Designing a minibinder against phosphinothricin N-acetyltransferase

The target is phosphinothricin N-acetyltransferase from Bacillota, possibly a single domain of it: MEFRLAKKSDAKRLLEIYKPYVEKTAITFEYEVPTIAEFEKRIEKIGSRYPYIVAIENDKIIGYAYAGAYRERAAYDWVVELSIYLDENERQHGAGSALYQKLLTALSALNYQRAYACITYPNPASVAFHKKFGFEQIGLFPKAGYKFEQWYGIVWLERSLQTTDKVSEIKLLTDLSENELEKILAN

Its binding site includes the stretch from Y121 to F129, the loop around R91, and strand residues such as I84 and Y152.

The 65-residue binder starts as: MTREEVKLAVMQEVEDMDEEQKDAFFEQLRKQRKEKGLDPDDLLFVSDDEYVDVMEEMGLLKEYN

The two are predicted to dock like this:
Amino acid sequence: MEFRLAKKSDAKRLLEIYKPYVEKTAITFEYEVPTIAEFEKRIEKIGSRYPYIVAIENDKIIGYAYAGAYRERAAYDWVVELSIYLDENERQHGAGSALYQKLLTALSALNYQRAYACITYPNPASVAFHKKFGFEQIGLFPKAGYKFEQWYGIVWLERSLQTTDKVSEIKLLTDLSENELEKILAN
Amino acid sequence: MTREEVKLAVMQEVEDMDEEQKDAFFEQLRKQRKEKGLDPDDLLFVSDDEYVDVMEEMGLLKEYN
Repeated sequence: MEFRLAKKSDAKRLLEIYKPYVEKTAITFEYEVPTIAEFEKRIEKIGSRYPYIVAIENDKIIGYAYAGAYRERAAYDWVVELSIYLDENERQHGAGSALYQKLLTALSALNYQRAYACITYPNPASVAFHKKFGFEQIGLFPKAGYKFEQWYGIVWLERSLQTTDKVSEIKLLTDLSENELEKILAN
Repeated sequence: MTREEVKLAVMQEVEDMDEEQKDAFFEQLRKQRKEKGLDPDDLLFVSDDEYVDVMEEMGLLKEYN
């Protein structure tokens, strides 16, 4: 299993992974599958600032994970929200664990302070998985999204990315050396 | 109850378990995933049917009509 940063040209394949979650689940609250052009813009916008990582097995992307802004005001800049999706037919490889490990390591190296995960509630397996990665539940909104003619909650999970609360200037992805990035993605 | 409502009810029951019961649930889930050739520890995207199968195996599946 190999890992690299996402490219704009990955959009079609990433949408193939994402589409079943939009159409068949409440794991995402999106109602309609984005167009390839729209998804290309999302990859480009997010990937210009945040780690956006794909997992590859047998020359095929089988999952992806990325960070994004939690909120727009400058005081939030050290806090990120994580997203991850796996090909529903490729869940035998441990790609979720590997993607999250690499994503969290990259975010720490860029001087981000905290990561949030927003998970549709109920979802006890995903909560257990996030707790394994050092997340703690910090909130529950019992009726947050409406889809499939019913209400779903959301649970917020949080972890620190640093050992202290003193902030340093956030680095750009391009500020990581090529060797540093290769070490993160190789392990 | 609809099929979706049954699946959500099962997930809610797991959320409401105490820590010992949750440990037992996830132990059985990991075992069944291994038997199906899935990664037993990568629980990000566990299907609704997997939850129901584990609850059935543990004798905890309620009648839903």

All structures and binding effects here are computed predictions, not experimental observations. Each variant makes one substitution in the parent, the best binder so far, and is compared with it.

1. Problem: Binder loop residue V46 packs against target A125. What does V46→L do? Solution: Computed binding is essentially unchanged, so the parent stays. Leucine touches the same alanine, and its extra carbon finds no new partner.

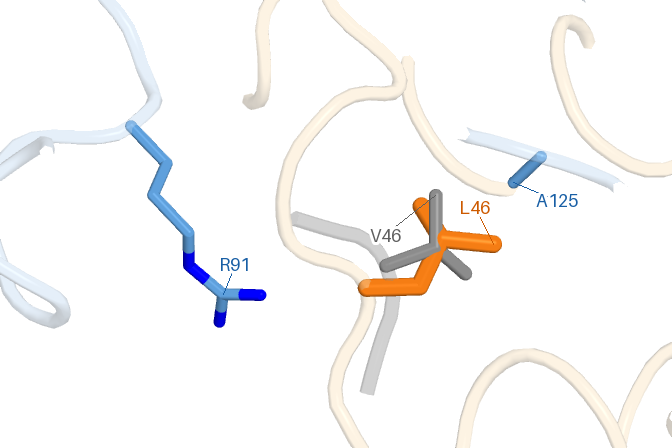
V46→L near target R91 and A125, with the old side chain gray, the new one orange and target residues blue. Here and below, any dashes link polar atoms that lie close in one sampled model; the text counts only contacts that most of the models share.

2. Problem: L8, in the binder's first helix, rests on target P122, Q150 and Y152. How does L8→Y fare? Solution: It is predicted to bind better and becomes the parent. Tyrosine keeps P122 and Y152 but leaves Q150, while binder E4 gains contact with target F148. A flat ring may fit the proline and aromatic surface better than leucine does.

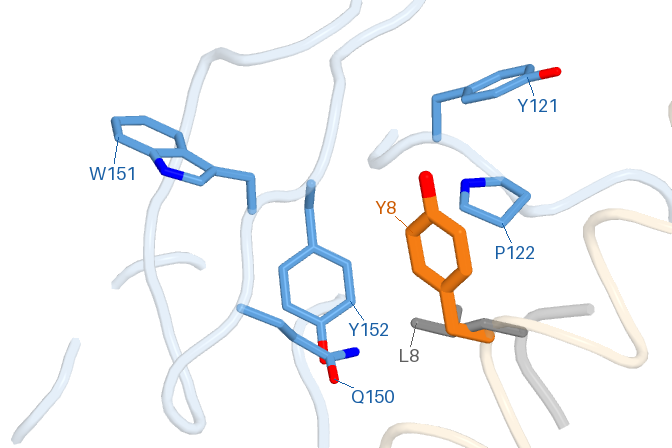
L8→Y beside target P122, Q150 and Y152.

3. Problem: E15, in the same helix, lies against target Y121, P122 and P124 and hydrogen-bonds to the N123 backbone. What follows from E15→F? Solution: Computed binding goes down. The ring reaches target V155 but gives up P122 and the hydrogen bond. The added hydrophobic contact apparently cannot replace what glutamate provides.

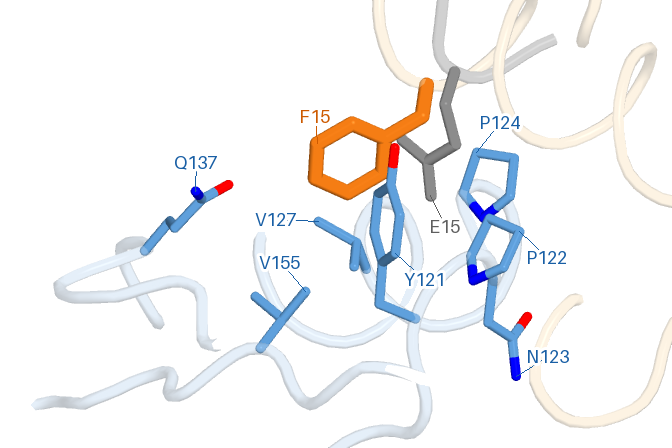
E15→F among target Y121, P122, N123, P124 and V155.

4. Problem: First-helix Q12 both packs against and hydrogen-bonds to target Y121. What happens with Q12→N? Solution: This variant scores far below the parent. Asparagine touches only target P122, probably because its amide, on a chain one carbon shorter, cannot reach Y121.

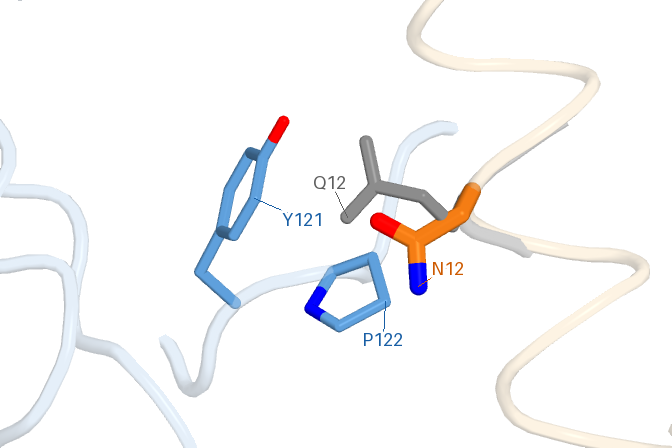
Q12→N with target Y121 and P122.

5. Problem: What about E15→Y, replacing the glutamate that meets target Y121 through P124? Solution: It is predicted to destabilize the complex. Tyrosine touches target V155 and hydrogen-bonds to Q137, yet loses P122 and the N123 bond. As with phenylalanine, new partners do not seem to compensate for removing glutamate.

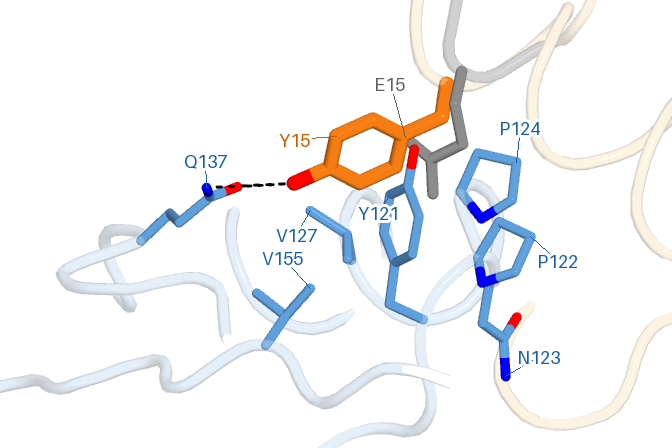
E15→Y among target Y121, P122, N123, P124, Q137 and V155.

6. Problem: Q12→E keeps the length of the side chain bonded to target Y121 but adds a charge. What is the effect? Solution: The variant is predicted to bind worse. Like asparagine, glutamate trades both Y121 interactions for contact with P122. This suggests that glutamine's neutral amide matters as well as its reach.

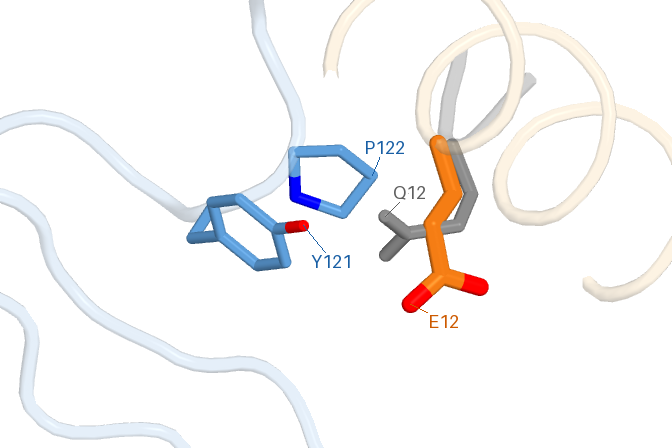
Q12→E with target Y121 and P122.

7. Problem: How does V46→A affect the binder loop where it meets target A125? Solution: Computed binding falls. Alanine only grazes target A125 and R91. Since leucine is tolerated, the position probably needs at least valine's bulk to keep its packing.

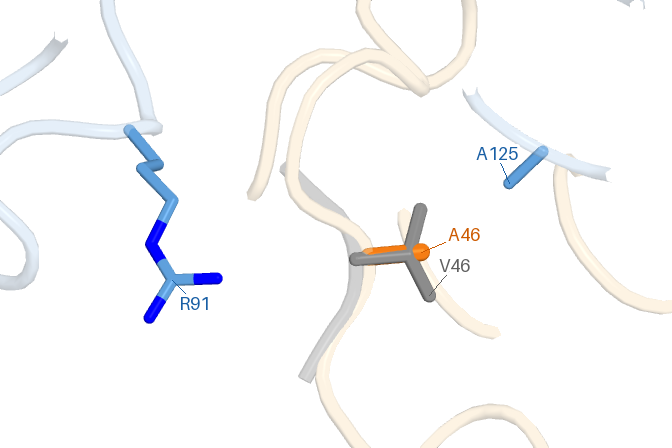
V46→A near target R91 and A125.

8. Problem: Binder loop residue S47 makes only glancing contact with target R91. What comes of S47→N? Solution: It scores below the parent. Asparagine hydrogen-bonds to R91, but binder D42 loses its bond to the target A95 backbone and binder L44 leaves target L86. These losses along the loop may outweigh the new bond.

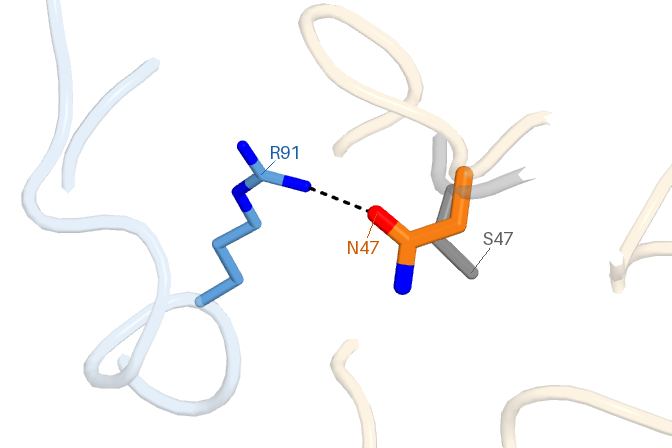
S47→N beside target R91.

9. Problem: E4, early in the first helix, leans on target F148. How does E4→F compare? Solution: The substitution is predicted to destabilize the complex. Phenylalanine packs against both F148 and Y152 of the target, a seemingly good aromatic match, so the contacts leave the decline unexplained.

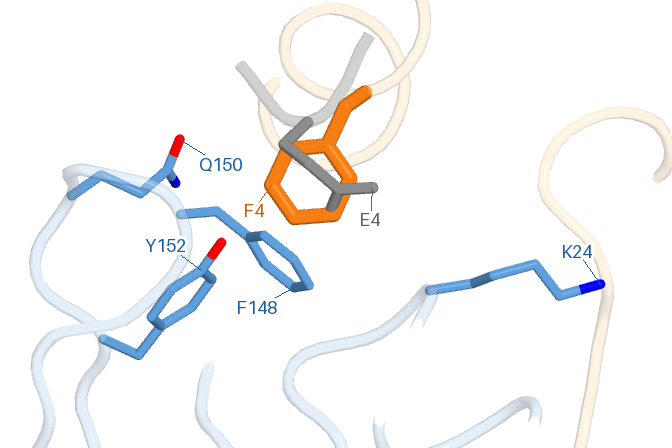
E4→F near target K24, F148, Q150 and Y152.

10. Problem: Binder loop residue F45 sits against target Y21, I27, I84, Y85 and L86, and its backbone hydrogen-bonds to R91. What does F45→N change? Solution: It scores about level with the parent, which is kept. Asparagine touches target L86 and R91 and hydrogen-bonds to the D87 backbone, while binder L44 gains target S126. These contacts may offset the considerable aromatic packing lost.

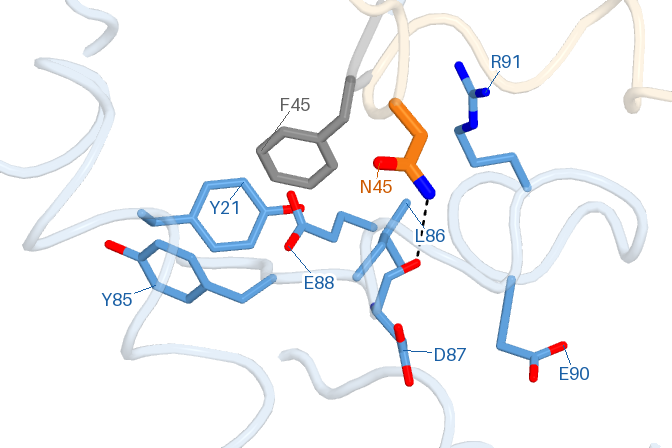
F45→N among target Y21, Y85, L86, D87 and R91.

11. Problem: E15→Q removes the charge from the residue touching target Y121, P122, N123 and P124. How does it perform? Solution: It is predicted to bind worse. Glutamine retains the N123 hydrogen bond, so that bond alone cannot explain glutamate's advantage. All three replacements lose the negative charge and the P122 contact, and either could be responsible.

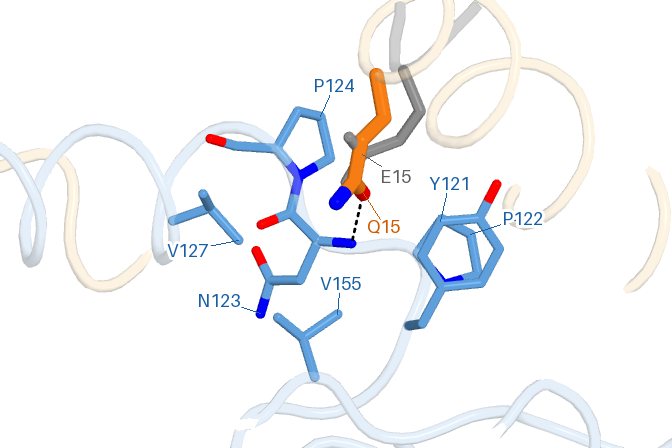
E15→Q alongside target Y121, P122, N123 and P124.

12. Problem: M11, in the first helix, spans target P122 and P124. What results from M11→Y? Solution: Computed binding goes up, making this the new parent. Tyrosine packs only on P122, but its neighbors shift: binder E4 gains target Y152, Y8 gains T120, and Q12 moves its packing from Y121 to P122. Binder E15 loses target P124 and its N123 bond. The benefit may come from a ring against proline and a reseated helix.

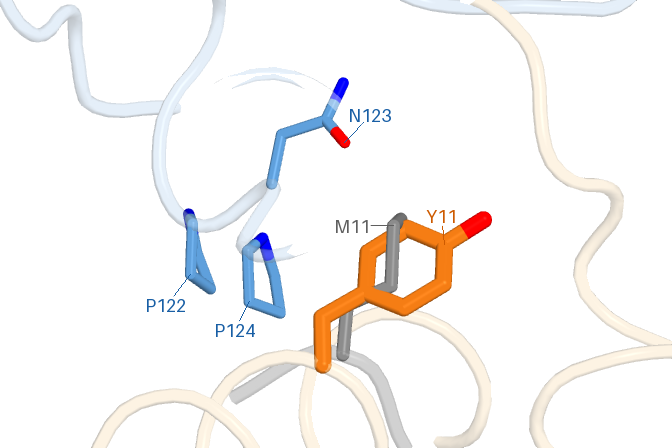
M11→Y next to target P122, N123 and P124.

13. Problem: F26, in the binder's second helix, covers target P124, A125 and A128. What does adding a hydroxyl through F26→Y do? Solution: The variant is predicted to bind much worse. Tyrosine hydrogen-bonds to the P124 backbone but stops packing on that proline. This nonpolar patch probably accommodates a hydroxyl poorly, even one with a partner.

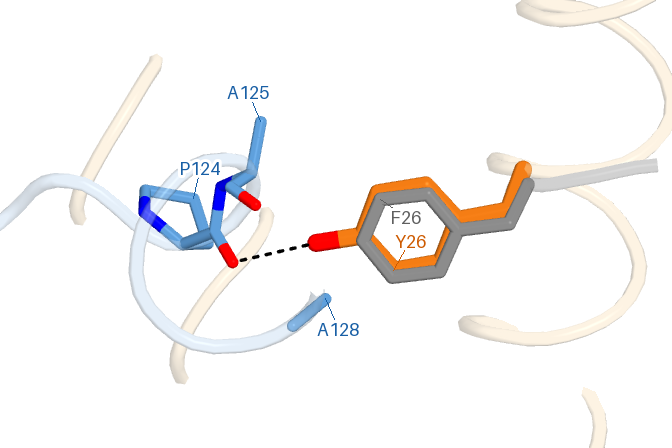
F26→Y against target P124, A125 and A128.

14. Problem: Binder loop residue L38 packs along target R91. How does its isomer fare in L38→I? Solution: Computed binding drops sharply. Isoleucine hardly reaches R91, and binder D39 and D42 both stop packing on target G94. Branching closer to the backbone may unsettle the loop's fit.

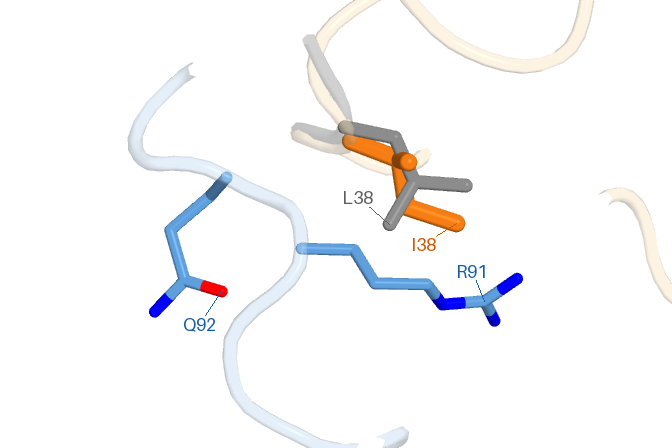
L38→I near target R91 and Q92.

15. Problem: Y51, in the binder's third helix, packs against target P124 and A125 and hydrogen-bonds to the A125 backbone. What is the effect of Y51→F? Solution: It scores far below the parent. The ring keeps both packing partners, but the bond disappears with the hydroxyl, making that bond the likely source of tyrosine's advantage.

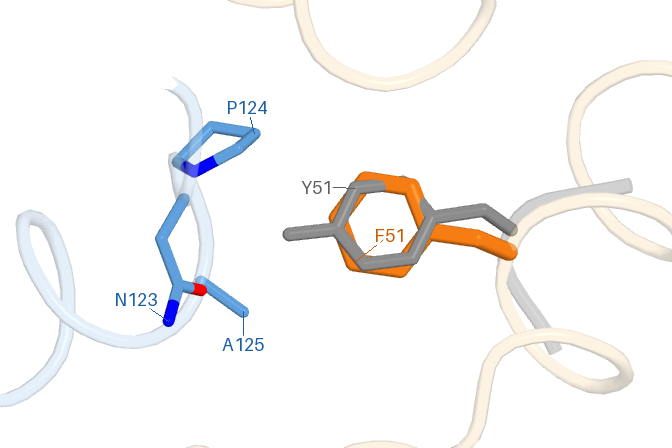
Y51→F beside target N123, P124 and A125.

The best design is variant 12, which carries L8→Y and M11→Y. It is predicted to bind far better than the starting binder, and its interface is modelled with confidence.

Its sequence is: MTREEVKYAVYQEVEDMDEEQKDAFFEQLRKQRKEKGLDPDDLLFVSDDEYVDVMEEMGLLKEYN

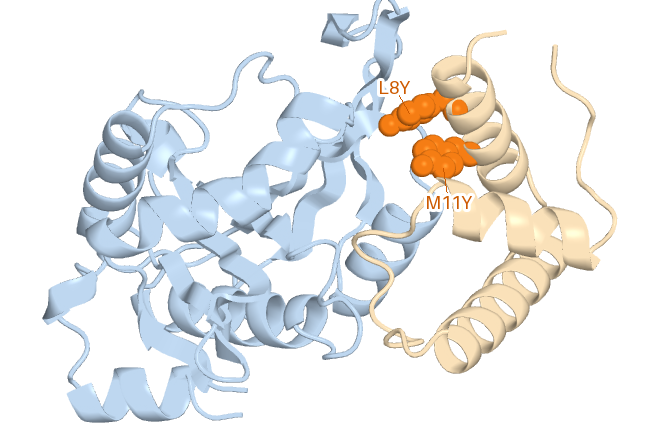
The final complex, with the target pale blue, the binder pale orange and side chains that differ from the start as orange spheres.

For this target, the predictions favor tyrosines at binder positions 8 and 11 against target P122, glutamine at 12 to hydrogen-bond with target Y121, and glutamates at 4 and 15. Around target P124 and A125, they favor an unadorned phenyl ring at binder position 26, a tyrosine hydroxyl at 51, and valine or leucine at 46. By target R91, leucine is preferred at binder position 38 and serine at 47, while 45 accepts phenylalanine or asparagine.

The predictions argue most strongly against shortening binder Q12, adding a hydroxyl to F26, removing one from Y51, or changing the branching of L38. They also discourage assuming that an extra ring or hydrogen bond helps without checking which existing contacts it costs.